We began with a nanobody set against a VapC family toxin, from a type II toxin-antitoxin system of an unclassified Spirochaetota bacterium.

The target: MKALDTNIIIRFLVNDDRKQGEAVKTLFIKAERRGESFFISNTVLLETIYVLDSVYEYDRQEILNALELMSMMKILVFENPVVVHDLIRSGRKSTVELEDLLVGLIAREHGCETTITFDKKAAASKLFEMLR

The starting design: QVQLVESGGRLVQTGGSLRLSCAASGDTLSTYNTGWFRQAPGKEREFVAAILWFLGSSYYADSVAGRFTISRDNAKNTVALQMNSLKPEDTAIYYCAAVLEGVLSRKNLYWGQGTQVTVSS

The two are predicted to dock like this:
């Protein structure tokens, strides 16, 4: 099994480069037909969210829709599928930044009670607590 | 460039079936990623189903998996949503969507006007 870097995911989602977009589609078609899959790490997932938001300026719902579609694709294997599902569900109901939600959800999946932070906005979520 | 018009929404009883259709004009859907979204009153628009044209695979939200089927008819230039075992929580305005390239392209994202589906007890 091979892994995907962030730029492969971005070309798939945004398709702002015709040649690279075609190469990614060919890669995915081949994997689908062979019953193969690609790994997506939490680091790449976080970077993807950041790039879609900060570089391409997609809104929250657009990013969540993309993540939801990706979570359903059999050729994509996430490091933590439960975390991705929880991120999408919580992300649609909350105003906390998606990156912060992802950080907090990863920690909770690992058995942490909370994540300690100085960020008042993140601490609006029960996933976090302020350090005083 | 593509214009989408949904049809087939109506009132049905719980457990019933309904087929929605989305007719496209101005361009052919064969190279579009197409899908269905829905919006219940007071809620955000949510994903229902999609077809990725280059994979030919269909994808479904968990809430509708096993009950709904998306299909495409290239000859008629239409996308359909077959809805079986309908529940009151399926009540919503259903929207057809098409994206020419990628999944998030705002430049080539097109929506229909919506068709109302109401599922009664």
């Amino acid at each position: 099994m091979k892994a995907l870097d962030t730029n492969i995911i971005i070309r798939f989602l945004v398709n702002d480069d015709r040649k690279q977009g075609e190469a990614v589609k060919t890669l995915f078609i081949k994997a689908e037909r062979r019953g193969e899959s690609f790994f997506i790490s939490n680091t790449v997932l976080l970077e993807t969210i950041y790039v879609l938001d900060s570089v391409y300026e997609y809104d929250r719902q657009e990013i969540l829709n993309a993540l939801e579609l990706m979570s359903m694709m059999k050729i994509l294997v996430f490091e933590n599928p439960v975390v991705v599902h929880d991120l999408i569900r919580s992300g649609r109901k909350s105003t906390v930044e998606l990156e912060d939600l992802l950080v907090g959800l990863i920690a909770r999946e690992h058995g942490c009670e909370t994540t300690i932070t100085f960020d008042k906005k993140a601490a609006a979520s029960k996933l976090f607590e302020m350090l005083r | 460039q593509v214009q989408l018009v949904e049809s087939g929404g109506r009132l049905v009883q719980t457990g019933g079936s309904l087929r929605l259709s989305c007719a496209a004009s101005g361009d052919t859907l064969s190279t579009y990623n197409t899908g269905w979204f829905r919006q219940a009153p007071g809620k955000e628009r949510e994903f229902v189903a999609a077809i990725l044209w280059f994979l030919g695979s269909s994808y479904y939200a968990d809430s509708v998996a096993g009950r709904f089927t998306i299909s495409r008819d290239n000859a008629k230039n239409t996308v359909a949503l077959q809805m079986n075992s309908l529940k009151p929580e399926d009540t919503a305005i259903y929207y057809c969507a098409a994206v020419l390239e990628g999944v998030l392209s705002r430049k080539n994202l097109y929506w229909g006007q919506g068709t109302q589906v109401t599922v009664s007890s």

Numbering runs sequentially along each chain, without an antibody scheme. Every structure was predicted, and every verdict on binding was computed from those structures, not measured.

The nanobody sat on a largely helical surface. In CDR2, Leu52, Phe54, Leu55 and Tyr59 covered a greasy patch including the target's Phe12, Phe28, Ile29, Leu69 and Met73. In CDR3, Val103 and Leu104 made backbone hydrogen bonds with the target's Leu13, while Arg106 formed a salt bridge with its Glu62. Framework Phe47 lay against the target's Glu68 and Met72.

The first step, F54A+S105T, was predicted to leave the binder less able to bind. Phe54 had rested on the target's Phe12, Lys25, Phe28 and Ile29, while Ser105 only grazed the surface. The variant could not be placed reliably. Losing the ring was the likelier cause, though the mutations were not separated.

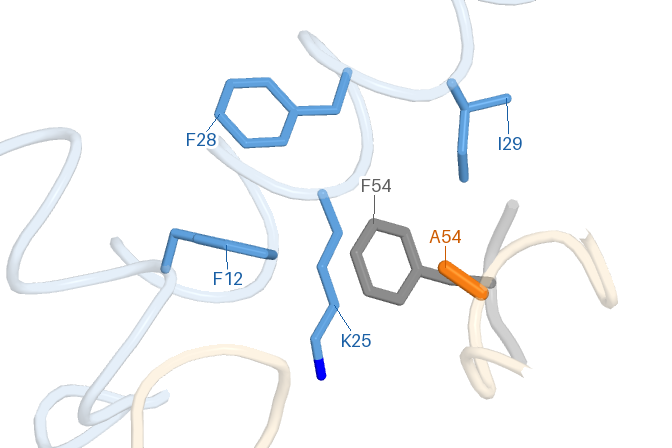
F54A laid onto the earlier pose by the target's Phe12, Lys25, Phe28 and Ile29, with old side chains gray, new ones orange and target residues blue. Here and below, any dashes link polar atoms that lie close in one sampled model; some don't hold up in repeat predictions, and the text doesn't count them.

The predicted outcome of L52M+Y59F was a loss. Leu52 had touched the target's Phe12, Leu69 and Met73, and Tyr59 its Leu69, Met72 and Met73. Both replacements stayed hydrophobic, yet no dependable pose emerged, and the contacts did not explain why.

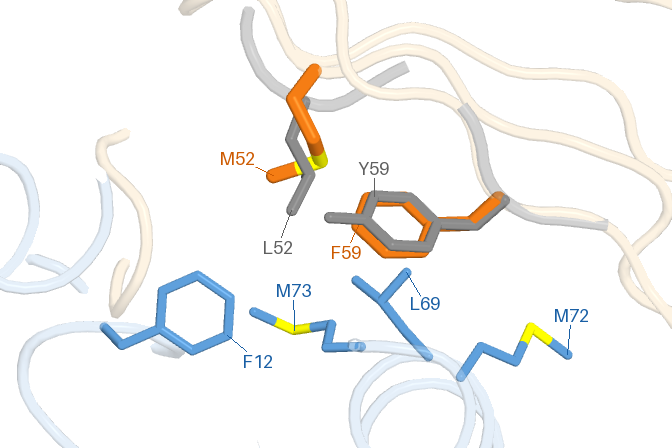
L52M+Y59F laid onto the earlier pose near the target's Phe12, Leu69, Met72 and Met73.

There was reason to expect that S57H+L104R made binding weaker. Ser57 had hydrogen-bonded to the target's Glu32, and Leu104 had nestled among its Leu13, Leu52, Tyr58, Glu62 and Ala66. The new pose was uncertain, but that mostly nonpolar pocket may have been a poor home for a charge.

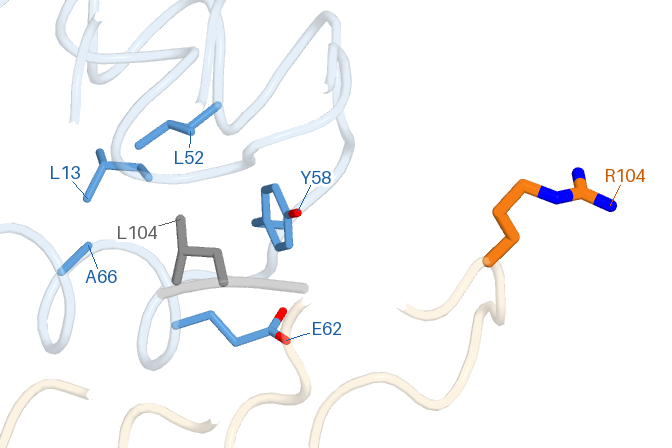
L104R laid onto the earlier pose among the target's Leu13, Leu52, Tyr58, Glu62 and Ala66.

S57A+L104Y was predicted to bind more weakly than the best design so far, still the original. Again there was no trustworthy placement. Alanine could not keep the hydrogen bond to the target's Glu32, and a rigid ring may have crowded the pocket.

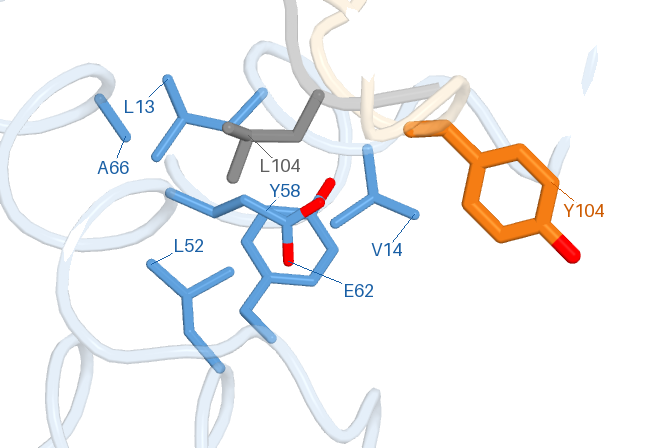
L104Y beside the target's Leu13, Val14, Leu52, Tyr58, Glu62 and Ala66.

L104M+S105N was expected to leave the binder better able to bind. Met104 kept the leucine's contacts and also reached the target's Val14. Where serine had scarcely made contact, Asn105 hydrogen-bonded to the backbone of the target's Val14 and Asn15. A flexible pocket filler and a polar anchor could each have helped, and both were carried forward.

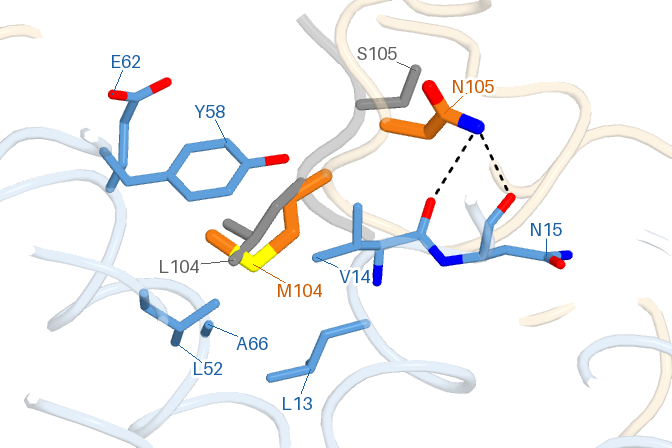
L104M+S105N with the target's Leu13, Val14, Asn15 and Tyr58.

For G102R, the computed outcome was a large loss. Gly102 had only brushed the target's Phe12, Leu13 and Asn15, and arginine left no convincing pose. The loop may have needed glycine's small size or backbone freedom.

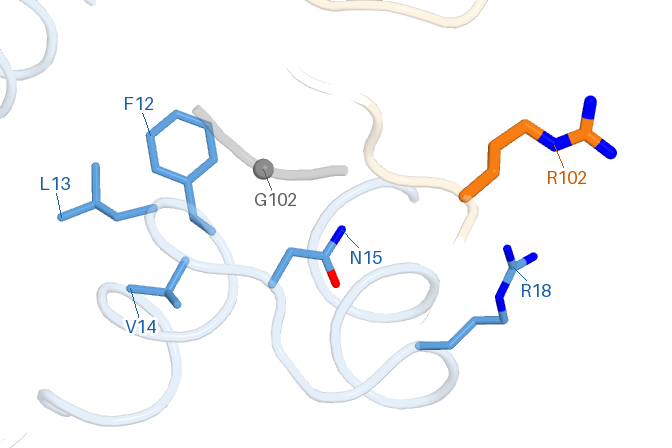
G102R laid onto the earlier pose near the target's Phe12, Leu13, Asn15 and Arg18.

There was reason to expect that E101H+M104W made binding much weaker. Glu101 had touched the target's Asn15 and paired with its Arg18, despite the like charge of Glu22 nearby. With no reliable pose, we could only suspect the missing salt bridge, or tryptophan's bulk in the Met104 pocket.

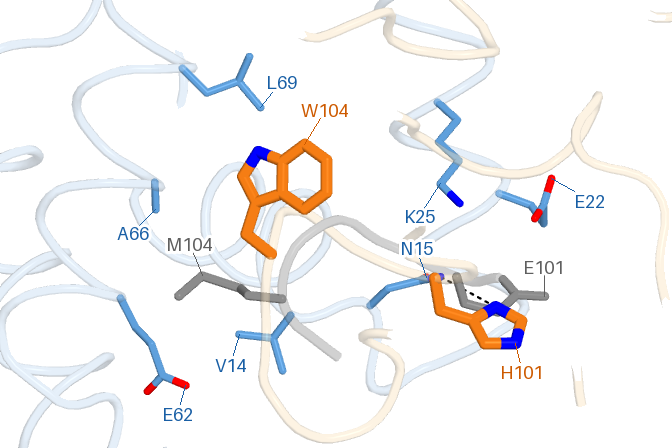
E101H+M104W near the target's Asn15, Glu22, Glu62 and Ala66.

L52F+L55P was expected to bind far more weakly than the best design so far. Leu52 had lain on the target's Phe12 and Met73, and Leu55 on its Phe28 and Glu32. The variant found no settled position, perhaps because the ring crowded the patch or proline bent CDR2.

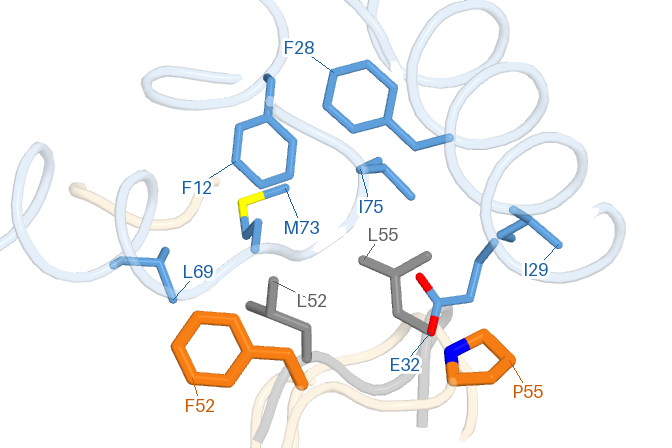
L52F+L55P near the target's Phe12, Phe28, Glu32 and Met73.

F54W+S57K was predicted to improve the binder's ability to bind. Trp54 met the same target residues as phenylalanine, with a broader ring. Ser57 had by then almost lost touch with the target's Glu32, whereas Lys57 made a salt bridge to it. Either gain might have outweighed the contacts shed elsewhere, including Asn105's bond to the target's Asn15. This became the best design so far.

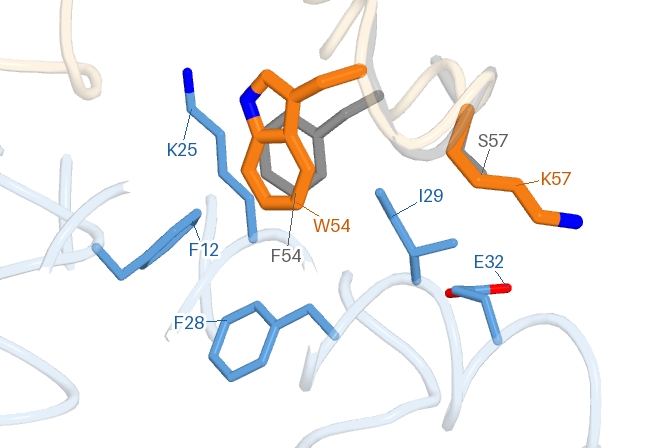
F54W+S57K with the target's Phe12, Lys25, Phe28, Ile29 and Glu32.

The predicted outcome of Y59I+G102E was a heavy loss, with no credible pose. The mutations removed the ring covering the target's Leu69, Met72 and Met73 and again replaced the glycine, and either could have been responsible.

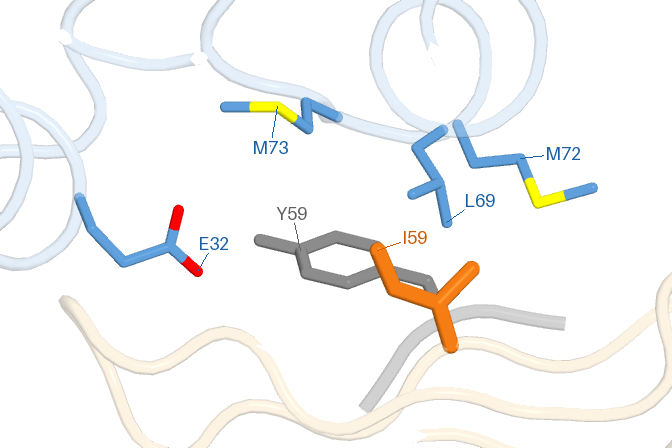
Y59I near the target's Glu32, Leu69, Met72 and Met73.

There was reason to expect that K57N+G102Y made binding much weaker. Asn57 reduced the salt bridge with the target's Glu32 to a hydrogen bond. Tyr102 did press against the target's Leu13, Val14 and Asn15, but its neighbours Glu101 and Asn105 lost contacts there, suggesting that the ring had nudged the loop aside.

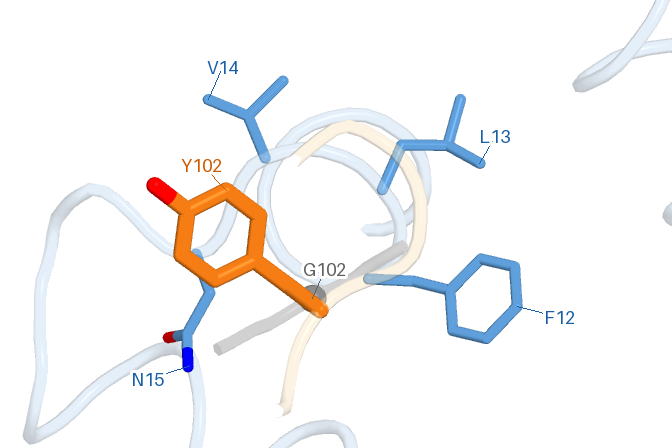
G102Y against the target's Phe12, Leu13, Val14 and Asn15.

L55Y+R106H was predicted to bind far more weakly than the best design so far. Tyr55 gained a hydrogen bond to the target's Glu32 but left its Phe28 and Ile29. His106 traded the salt bridge with the target's Glu62 for a hydrogen bond and no longer reached the Glu57 backbone. The new bonds seemed poor compensation.

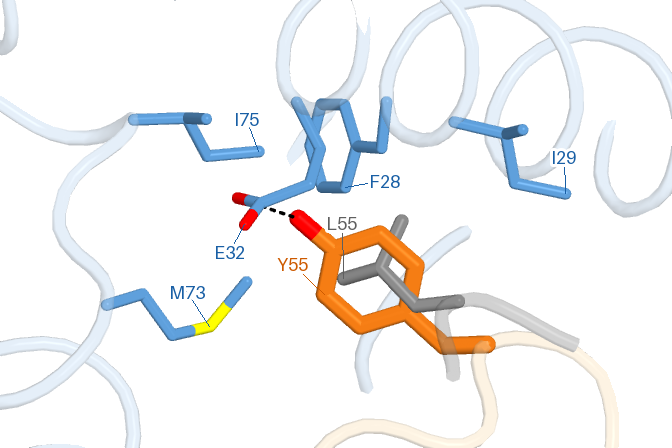
L55Y near the target's Phe28, Ile29 and Glu32.

A50V was expected to leave the binder far better able to bind. Ala50, in CDR2, had made no lasting contact, while valine reached the target's Leu69. The binder's Asp62 and Arg106 also gained hydrogen bonds, to the target's Glu68 and Tyr56 respectively. Filling a small hydrophobic gap had perhaps seated the whole nanobody better, and the mutation was kept.

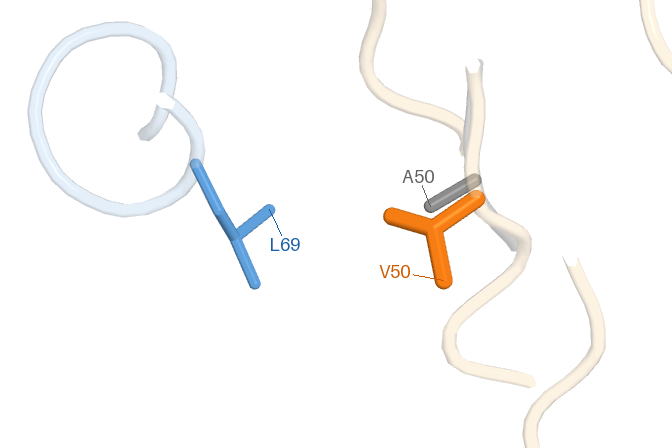
A50V beside the target's Leu69.

For W54H, the computed outcome was a large loss. Histidine still touched the target's Lys25 and Ile29 but lost Phe12 and Phe28. The new Val50 and Asp62 contacts vanished too, although Glu101 gained a salt bridge with the target's Lys25. The smaller, more polar ring apparently could not cover this patch.

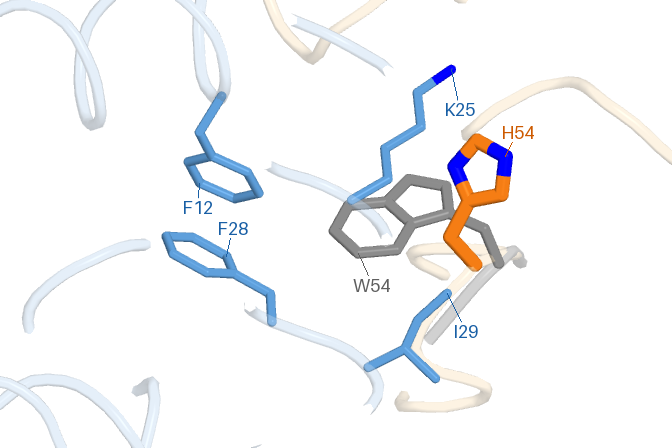
W54H with the target's Phe12, Lys25, Phe28 and Ile29.

There was reason to expect that M104V+R106Q made binding much weaker. Val104 kept the backbone hydrogen bonds but no longer packed against the target's Leu13, Val14 and Leu52. Gln106 hydrogen-bonded to the target's Glu62, giving up the salt bridge and the bonds to the Tyr56 and Glu57 backbone. Both side chains probably fell short.

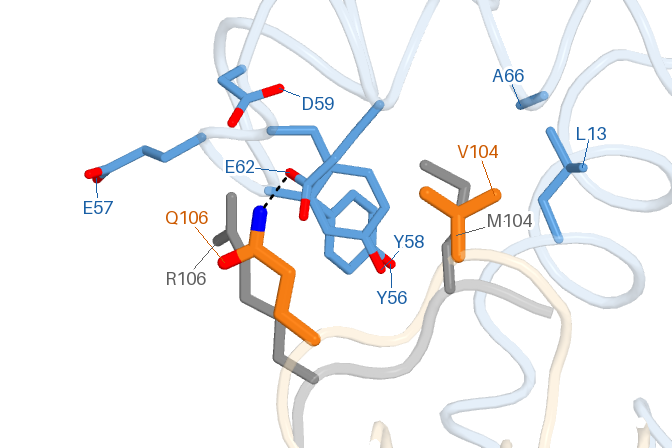
M104V+R106Q near the target's Leu13, Tyr56, Glu57, Tyr58 and Glu62.

The best design overall carried A50V+F54W+S57K+L104M+S105N. It was predicted to bind far better than the start, with a confidently modelled interface.

Its sequence: QVQLVESGGRLVQTGGSLRLSCAASGDTLSTYNTGWFRQAPGKEREFVAVILWWLGKSYYADSVAGRFTISRDNAKNTVALQMNSLKPEDTAIYYCAAVLEGVMNRKNLYWGQGTQVTVSS

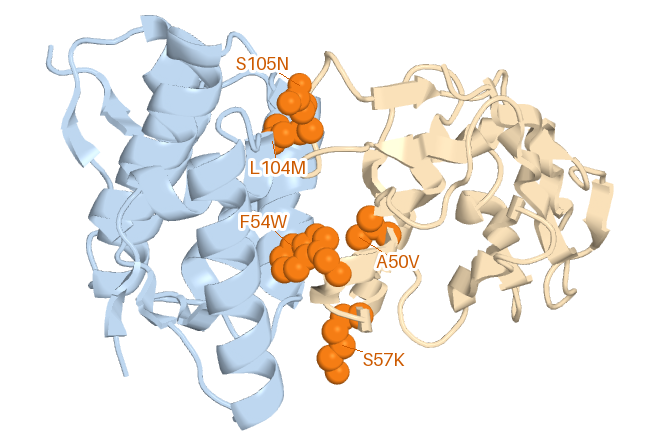
The whole final complex, target pale blue and binder pale orange, with side chains that differ from the start as orange spheres.

So what did this target want? In CDR2, the predictions favored a large hydrophobic ring at 54 over the target's Phe12 and Phe28, valine at 50 against its Leu69, and lysine at 57 facing its Glu32, with Leu52, Leu55 and Tyr59 retained. In CDR3, they favored Val103 and a slender hydrophobic residue at 104 holding the target's Leu13, asparagine at 105 bonding to its backbone, and arginine at 106 pairing with its Glu62.

The clearest things to avoid were histidine at 54 and replacing Gly102. Charged, aromatic or short residues at 104, and giving up Arg106, also fared badly in the predictions, though always alongside another mutation.